# Minibinder substitutions against a Bacillota dephospho-CoA kinase/protein folding accessory domain-containing protein

Target sequence: MTTIFVRINHIGSTSVEGLIAKPTIDILLELPKDYAVNDIAQLLQNDEWILMQKDDKQRTLDLGKGYTPNGFAEKVYHLHVKPLGDWNELYFRDYLRQYPNVARQYEALKLGLKEYFEHNRDAYTYAKSDFVMEQSQKAKLEFAGRYLPPEH

Starting binder: SEEWNLAELIELFEEVEEEEEEDDDDEDDEEERRRVSVVFVILKILKIVFKIFAQSNGDDADDLKRVRRIIFDDDFDEFLEKIEKRRERK

Structure prediction before any mutation:
């Protein structure tokens, strides 16, 4: 009998208690590296998930739920489907949960960047990504191995 | 950090879904409402995704038992434990 390992986590700003966040709930679903990408995408779309991006090279899916013609529903979900990995998103979440001062820095950065780059979303995304990458690397050093996938 | 059996999760999903329908509008804690919503979405995603494993063998019960390592974050595990304790009291 073959054991199948699956990992699913609430991630992003809404996974950190007390952190100011947009009403977008990010979920990371990790499936076996050989998972049937197209079949998973189809099954999710059958349940009203909208396929937003599919990366054939990385074998990842990004889906959304809660978008309507009249705007956003009360809750908007982004589902990130990835092969089992050692993903920065989990380390970043844990780091913000453990270090409130870092979480406040992230919050202040997002608020300040939003005001400064209201007409330039690419620059806003780039500056935020630098912070996330830096803190995720610190988290990986501190929490080394926490999210390494099990060996085959 | 807890490992959960898929059959147990489906059973708890039905319990959580029933309780959400019975909860009315007296929720004052936005963080708790968010947590409950995340749990429902996660459980529904798992139910959908595991249809693939059931279809591949044609024996749904045995396929569901083959998924032995589902790992959640600590907040999700804590919520599931609360639901399980409430079931045991009934």
């Amino acid at each position: 009998m073959t054991t199948i390992f699956v990992r699913i986590n609430h991630i992003g700003s809404t996974s950190v208690e007390g952190l100011i966040a947009k009403p977008t709930i990010d979920i990371l679903l990790e499936l076996p590296k050989d998972y049937a990408v197209n079949d998973i995408a189809q099954l999710l779309q059958n349940d009203e998930w909208i396929l937003m991006q599919k990366d054939d090279k990385q074998r990842t899916l990004d889906l959304g739920k809660g978008y309507t013609p009249n705007g956003f529903a009360e809750k908007v979900y982004h589902l990130h489907v990835k092969p089992l990995g050692d993903w920065n998103e989990l380390y970043f979440r844990d780091y913000l949960r453990q270090y409130p001062n870092v979480a406040r820095q992230y919050e202040a950065l997002k608020l300040g960047l939003k005001e400064y780059f209201e007409h330039n979303r690419d620059a806003y995304t780039y500056a935020k990504s630098d912070f996330v990458m830096e803190q995720s690397q610190k988290a990986k050093l501190e929490f080394a191995g926490r999210y390494l996938p099990p060996e085959h | 950090s807890e490992e959960w059996n898929l059959a147990e999760l489906i059973e708890l999903f039905e319990e959580v879904e029933e309780e959400e329908e019975e909860d009315d509008d007296d929720e004052d804690d936005e963080e708790e409402r968010r947590r409950v919503s995340v749990v429902f979405v996660i459980l529904k995603i798992l139910k959908i995704v595991f249809k693939i494993f059931a279809q591949s063998n044609g024996d749904d019960a045995d396929d569901l038992k083959r998924v032995r390592r589902i790992i959640f974050d600590d907040d999700f595990d804590e919520f599931l434990e609360k639901i399980e304790k409430r079931r045991e009291r009934k």

All structures and binding effects here are computed, and none is measured.

## Binder helix 2 and its surroundings

Step 1 makes I45Q, V49I, R66Q and D73Y in the starting binder. I45 packs against target I8, I27, W49 and L79, and V49 against L31 and I40. R66 pairs its backbone with target I4, and D73 forms a salt bridge with R97. The variant is a far weaker predicted hit than the start and cannot be placed reliably. Burying polar glutamine among hydrophobic residues is one plausible cause.

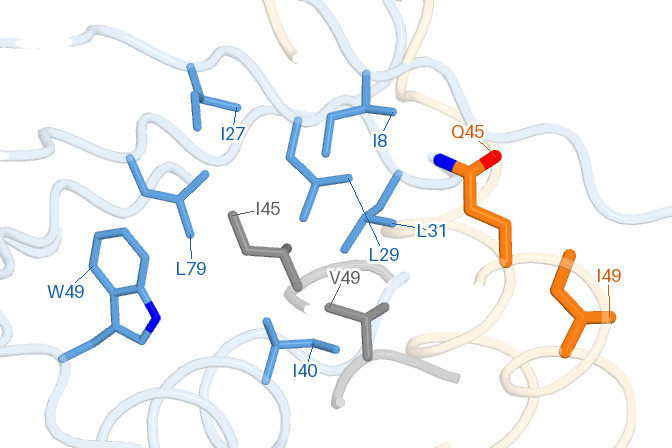
I45Q and V49I are laid onto the earlier pose near target I8, I27, L31 and W49, with old side chains gray, new ones orange and target residues blue. Each close-up shows one of several predicted models, with close polar atoms joined by dashes; the discussion ignores those that don't recur across predictions.

Step 2 makes I42F, S56K, L64N and R68K. I42 touches target I8 and I27, R68 grazes T3 and I4, and S56 and L64 have no steady contact. In the presence of these substitutions, predicted binding appears enhanced, and the variant becomes the current lead. F42 extends to target N9 and H10, and K56 forms a salt bridge with D39. Either could contribute, but neither is tested alone.

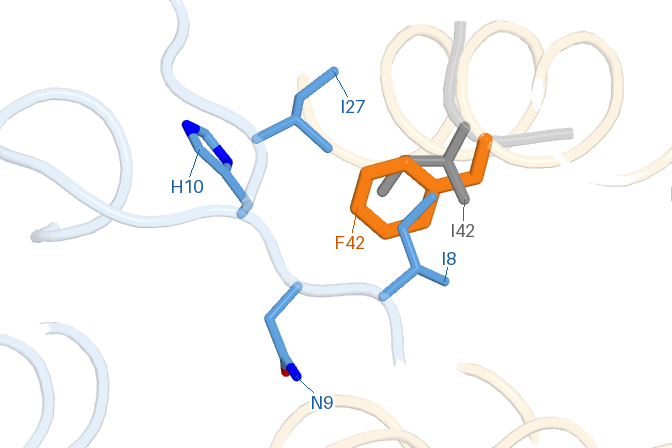
I42F is shown with target I8, N9, H10 and I27.

Step 3 makes F42A, at that same site, and I48E, where isoleucine packs on target L43, L44 and D47. The computed result is parity with the current lead, which is kept. A42 touches only target I8, and E48 lies near the like-charged D47. A new hydrogen bond from binder S37 to target K75 may compensate, but the large ring at 42 seems dispensable.

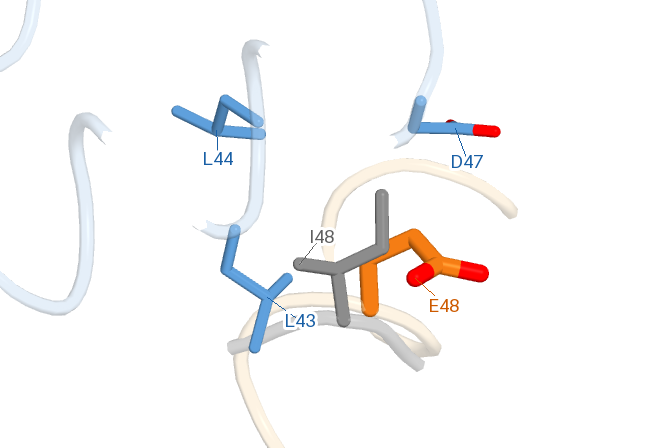
I48E is shown with target L43, L44 and D47.

Step 4 makes L46E and K65Q. L46 rests on target I8, and binder K65 only brushes M1. The variant is predicted to bind far less tightly than the current lead, with no dependable pose. The likelier cause is the carboxylate, which would shed water against a nonpolar surface without finding a charge partner.

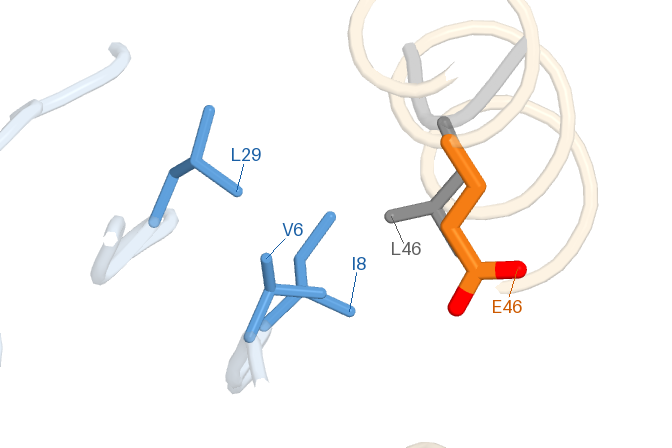
L46E is shown with target V6, I8 and L29.

Step 5 makes E31Y and I52L. E31 lies against the like-charged target E17, and I52 packs on D39, I40 and L43. Predicted binding is essentially unchanged, and the current lead stands. Y31 packs along target S15 to E17 and hydrogen-bonds to the S15 backbone, while L52 keeps the isoleucine's partners. Removing the charge clash brings no evident net benefit.

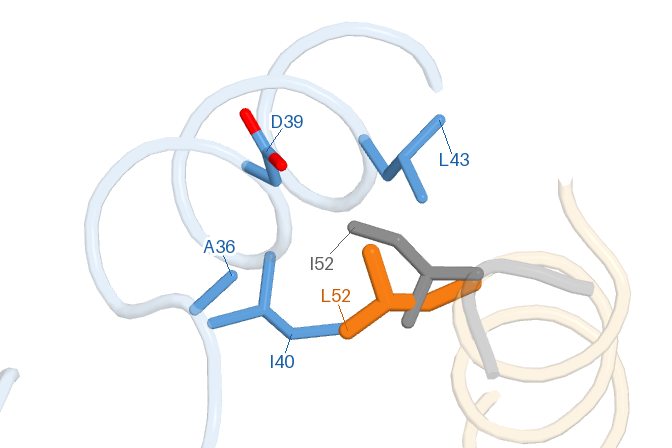
I52L is shown with target A36, D39, I40 and L43.

## The binder strand and neighboring positions

Step 6 makes R34G and F72L. R34 has no steady target contact, and F72 packs on target I8. This binder is a weaker predicted hit than the current lead. L72 only skims target I8 and N9, so lost packing may matter, as may the flexibility glycine brings to helix 2.

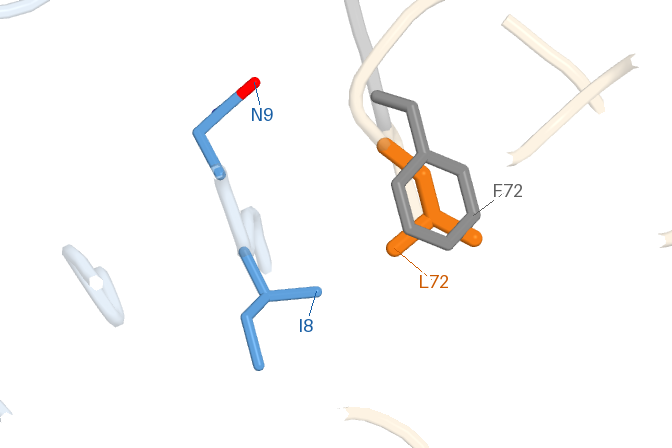
F72L is shown with target I8 and N9.

Step 7 makes L46V and I71E. L46 touches target I8, while I71 packs on F5, R7 and P150 and pairs its backbone with V6 and I8. Modelled binding appears diminished. The shorter V46 loses steady contact. E71 keeps the pairing and gains a salt bridge with target R7 but leaves P150, suggesting that the charge pair does not repay the lost packing.

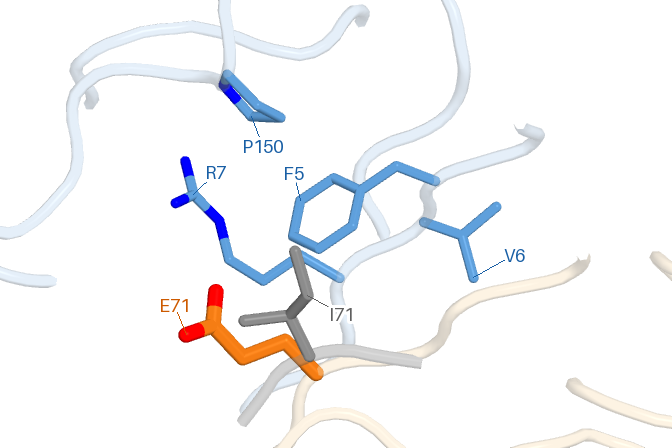
I71E is shown with target F5, V6, R7 and P150.

Step 8 makes I45L, F50E, F53D and F72Q. I45 touches target I8, W49 and L79, F50 touches V6, F53 touches P32, and F72 touches I8. The prediction is a large loss relative to the current lead, and the binder finds no well-defined position. Exchanging the aromatic rings for acidic or polar groups probably removes much of its hydrophobic face, obscuring any effect of I45L.

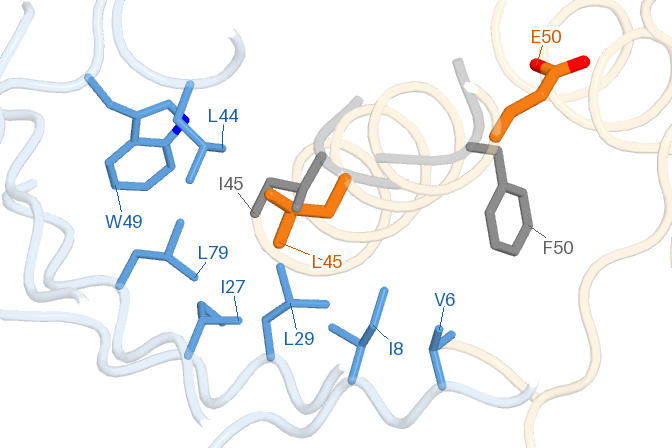
I45L and F50E are shown with target V6, I8, I27, W49 and L79.

Step 9 makes R69K and D73Y. R69 pairs its backbone with target I4 and V6 and packs on F5. D73 forms salt bridges with target R93 and R97, packs on Y147 and hydrogen-bonds through its backbone to N9. The variant is expected to bind less tightly than the current lead. Both new residues barely reach the target, so lost pairing and lost salt bridges are each plausible causes.

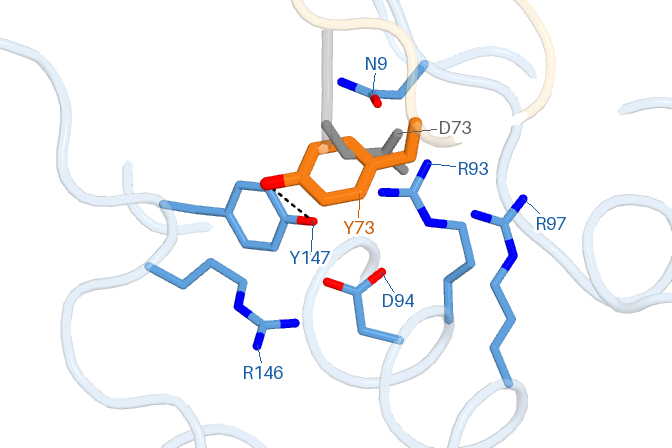
D73Y is shown with target N9, R93, R97 and Y147.

Step 10 makes K56Y and R69F, replacing the lysine that bridges to target D39 and the arginine that pairs with I4 and V6. Predicted binding is reduced. Y56 has no steady contact, and F69 packs on target V6 without the backbone hydrogen bonds. Either loss could be responsible.

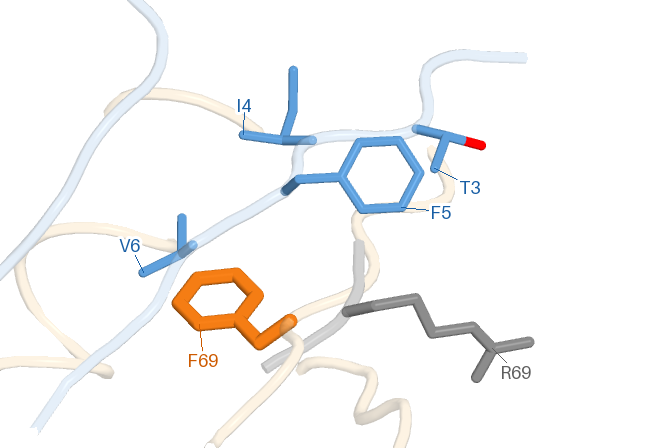
R69F is shown with target T3, I4, F5 and V6.

Step 11 makes R69E, at the same strand position, and F72Y, where phenylalanine rests on target I8. The binder is a weaker computed hit than the current lead. E69 only grazes target I4 and V6, and Y72 leaves I8 for R7 and Y147. Pairing at 69 lapses again, suggesting that the arginine side chain helps hold the strand in place.

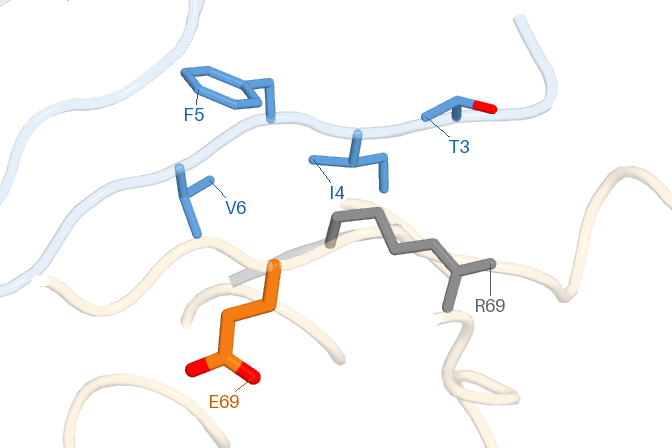
R69E is shown with target T3, I4, F5 and V6.

## The helix face and the strand edge

Step 12 makes V38R and V49G. V38 packs on target H10, and V49 on L31. Predicted binding appears greatly diminished, and no convincing complex forms. Arginine may be too bulky for its site, while glycine would leave a gap and could loosen the helix.

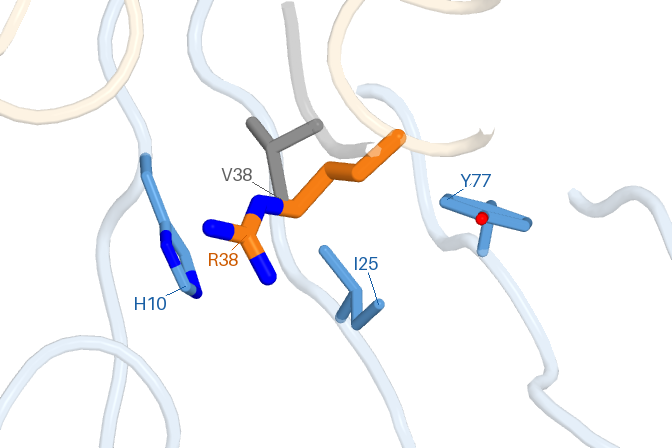
V38R is shown with target H10, I25 and Y77.

Step 13 makes F42G, V67S, R69Y and I71L. F42 covers target I8 to H10 and I27, while V67, R69 and I71 pair along I4, V6 and I8. The computed result is a loss relative to the current lead. G42 and S67 hardly touch the target, and Y69 and L71 pack without pairing. Binder K68 now pairs with target I4, which suggests that the strand has slipped.

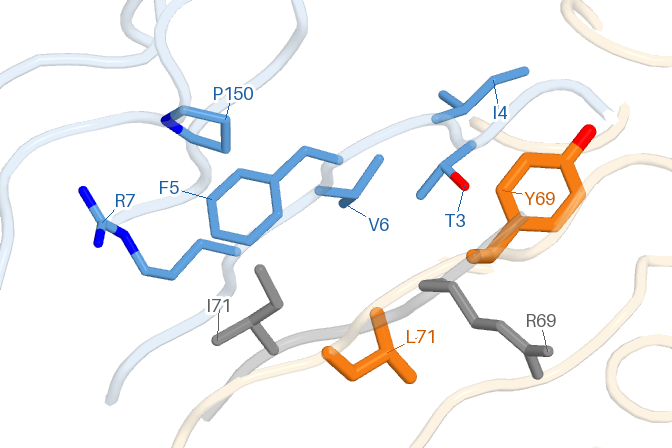
I71L and R69Y are shown with target T3 to R7 and P150.

Step 14 makes R66H and V67I. R66 packs on target I4, and V67 packs on T3 and pairs with I4. The variant is predicted to bind more tightly and becomes the current lead. H66 stays on target I4, while I67 adds packing on M1 and a backbone hydrogen bond with T2. A longer run of paired strand is a reasonable explanation, though the substitutions are not separated.

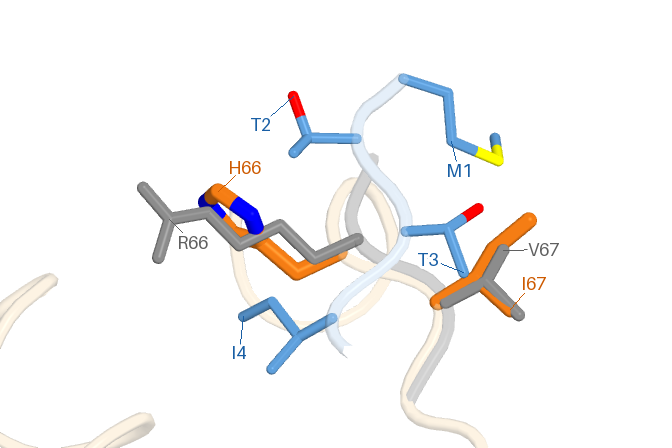
V67I and R66H are shown with target M1, T2, T3 and I4.

Step 15 makes V41M, I52L, F53L and D75W. V41 touches target Y77, I52 touches D39, I40 and L43, F53 touches I4 and P32, and D75 grazes R97. Modelled binding is reduced. M41 adds target I27 and W49, L52 and W75 change little in contact, and L53 loses P32. Since I52L is tolerated in step 5, the cost probably lies elsewhere, perhaps in the lost ring at 53.

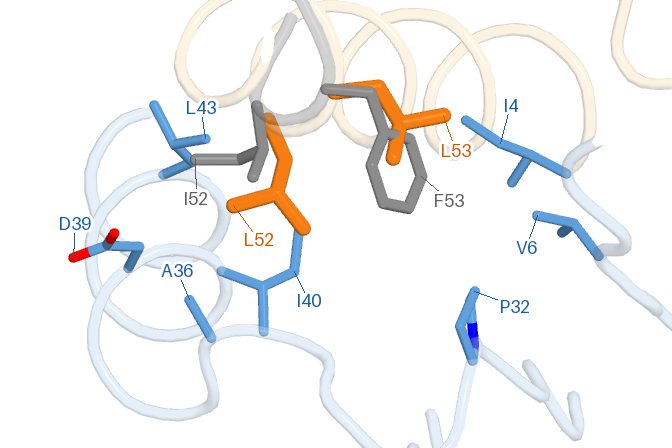
I52L and F53L are shown with target I4, P32, D39, I40 and L43.

Step 16 makes E31R, D62K, I70E and F72Q. E31 lies against target E17, D62 has no steady contact, I70 skims V6 and I8, and F72 packs on I8. This binder is a far weaker predicted hit than the current lead. Its pose shifts, with E70 forming a salt bridge to target R7 and Q72 hydrogen-bonding to R97 and Y147. These polar contacts apparently cannot replace the original nonpolar fit.

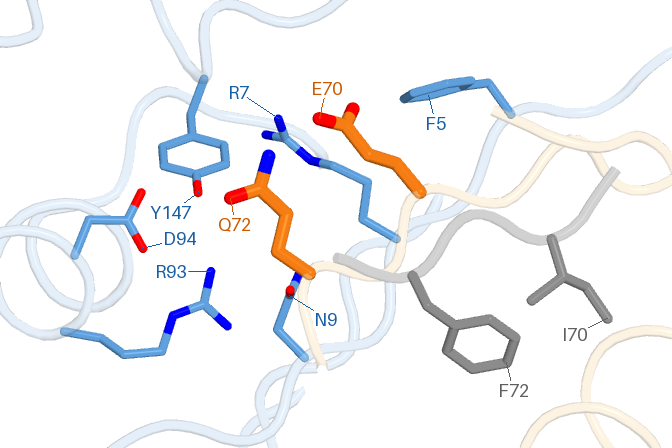
F72Q and I70E are shown near target R7, R93 and Y147, with the old binder laid onto the new pose.

Step 17 makes H66K and E81K. H66 packs on target I4, and E81 has no steady contact. Predicted binding appears enhanced, and the variant becomes the current lead. K66 remains on target I4, K81 makes no steady contact, and binder F53 gains packing on V6. The contacts do not clearly explain the gain.

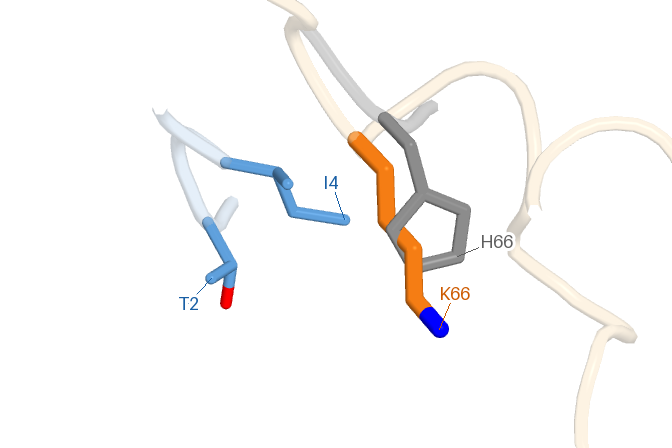
H66K is shown with target T2 and I4.

Step 18 makes I45Y, I52M, K66Q and F72L. I45 sits among target I8, I27, W49 and L79, I52 on D39, I40 and L43, K66 on I4, and F72 on I8. The prediction is a large loss relative to the current lead, with no trustworthy pose. Tyrosine may overfill the site at 45, although F72L also appears in the weaker variant of step 6.

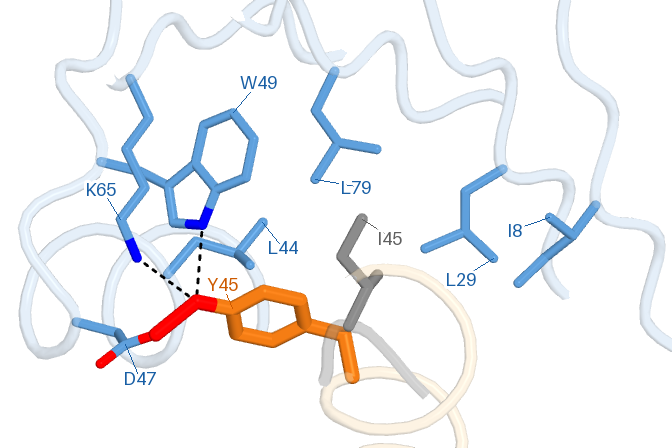
I45Y is shown with target I8, L29, L44, W49 and L79.

## The whole interface

The best design is the step 17 variant, carrying I42F, S56K, L64N, R66K, V67I, R68K and E81K. Its modelled interface is well defined, and it is predicted to bind far better than the start.

Final binder: SEEWNLAELIELFEEVEEEEEEDDDDEDDEEERRRVSVVFVFLKILKIVFKIFAQKNGDDADDNKKIKRIIFDDDFDEFLKKIEKRRERK

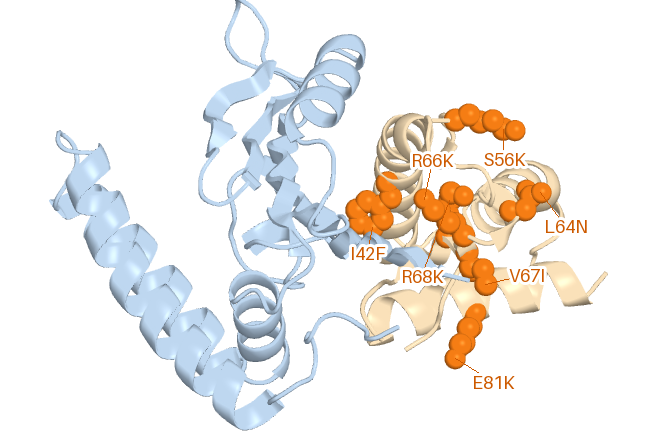
The final complex shows the target in pale blue, the binder in pale orange and side chains that differ from the start as orange spheres.

The predictions favor a nonpolar helix face, with binder V38, I45, L46, V49, F50 and F53 covering target V6, I8, H10, I27, L31, P32, W49 and L79. Every variant that changes I45 fares far worse, though it is never changed alone. Positions 42, 48 and 52 appear more forgiving.

Beside the helix, the predictions favor a strand paired along target T2 to I8, with isoleucine at binder 67 and 71 and arginine at 69. It is followed by F72 on target I8 and an acidic D73 facing R93 and R97. They disfavor charges or glycine in the middle of the helix face, replacing R69, and trading hydrophobic packing for new salt bridges.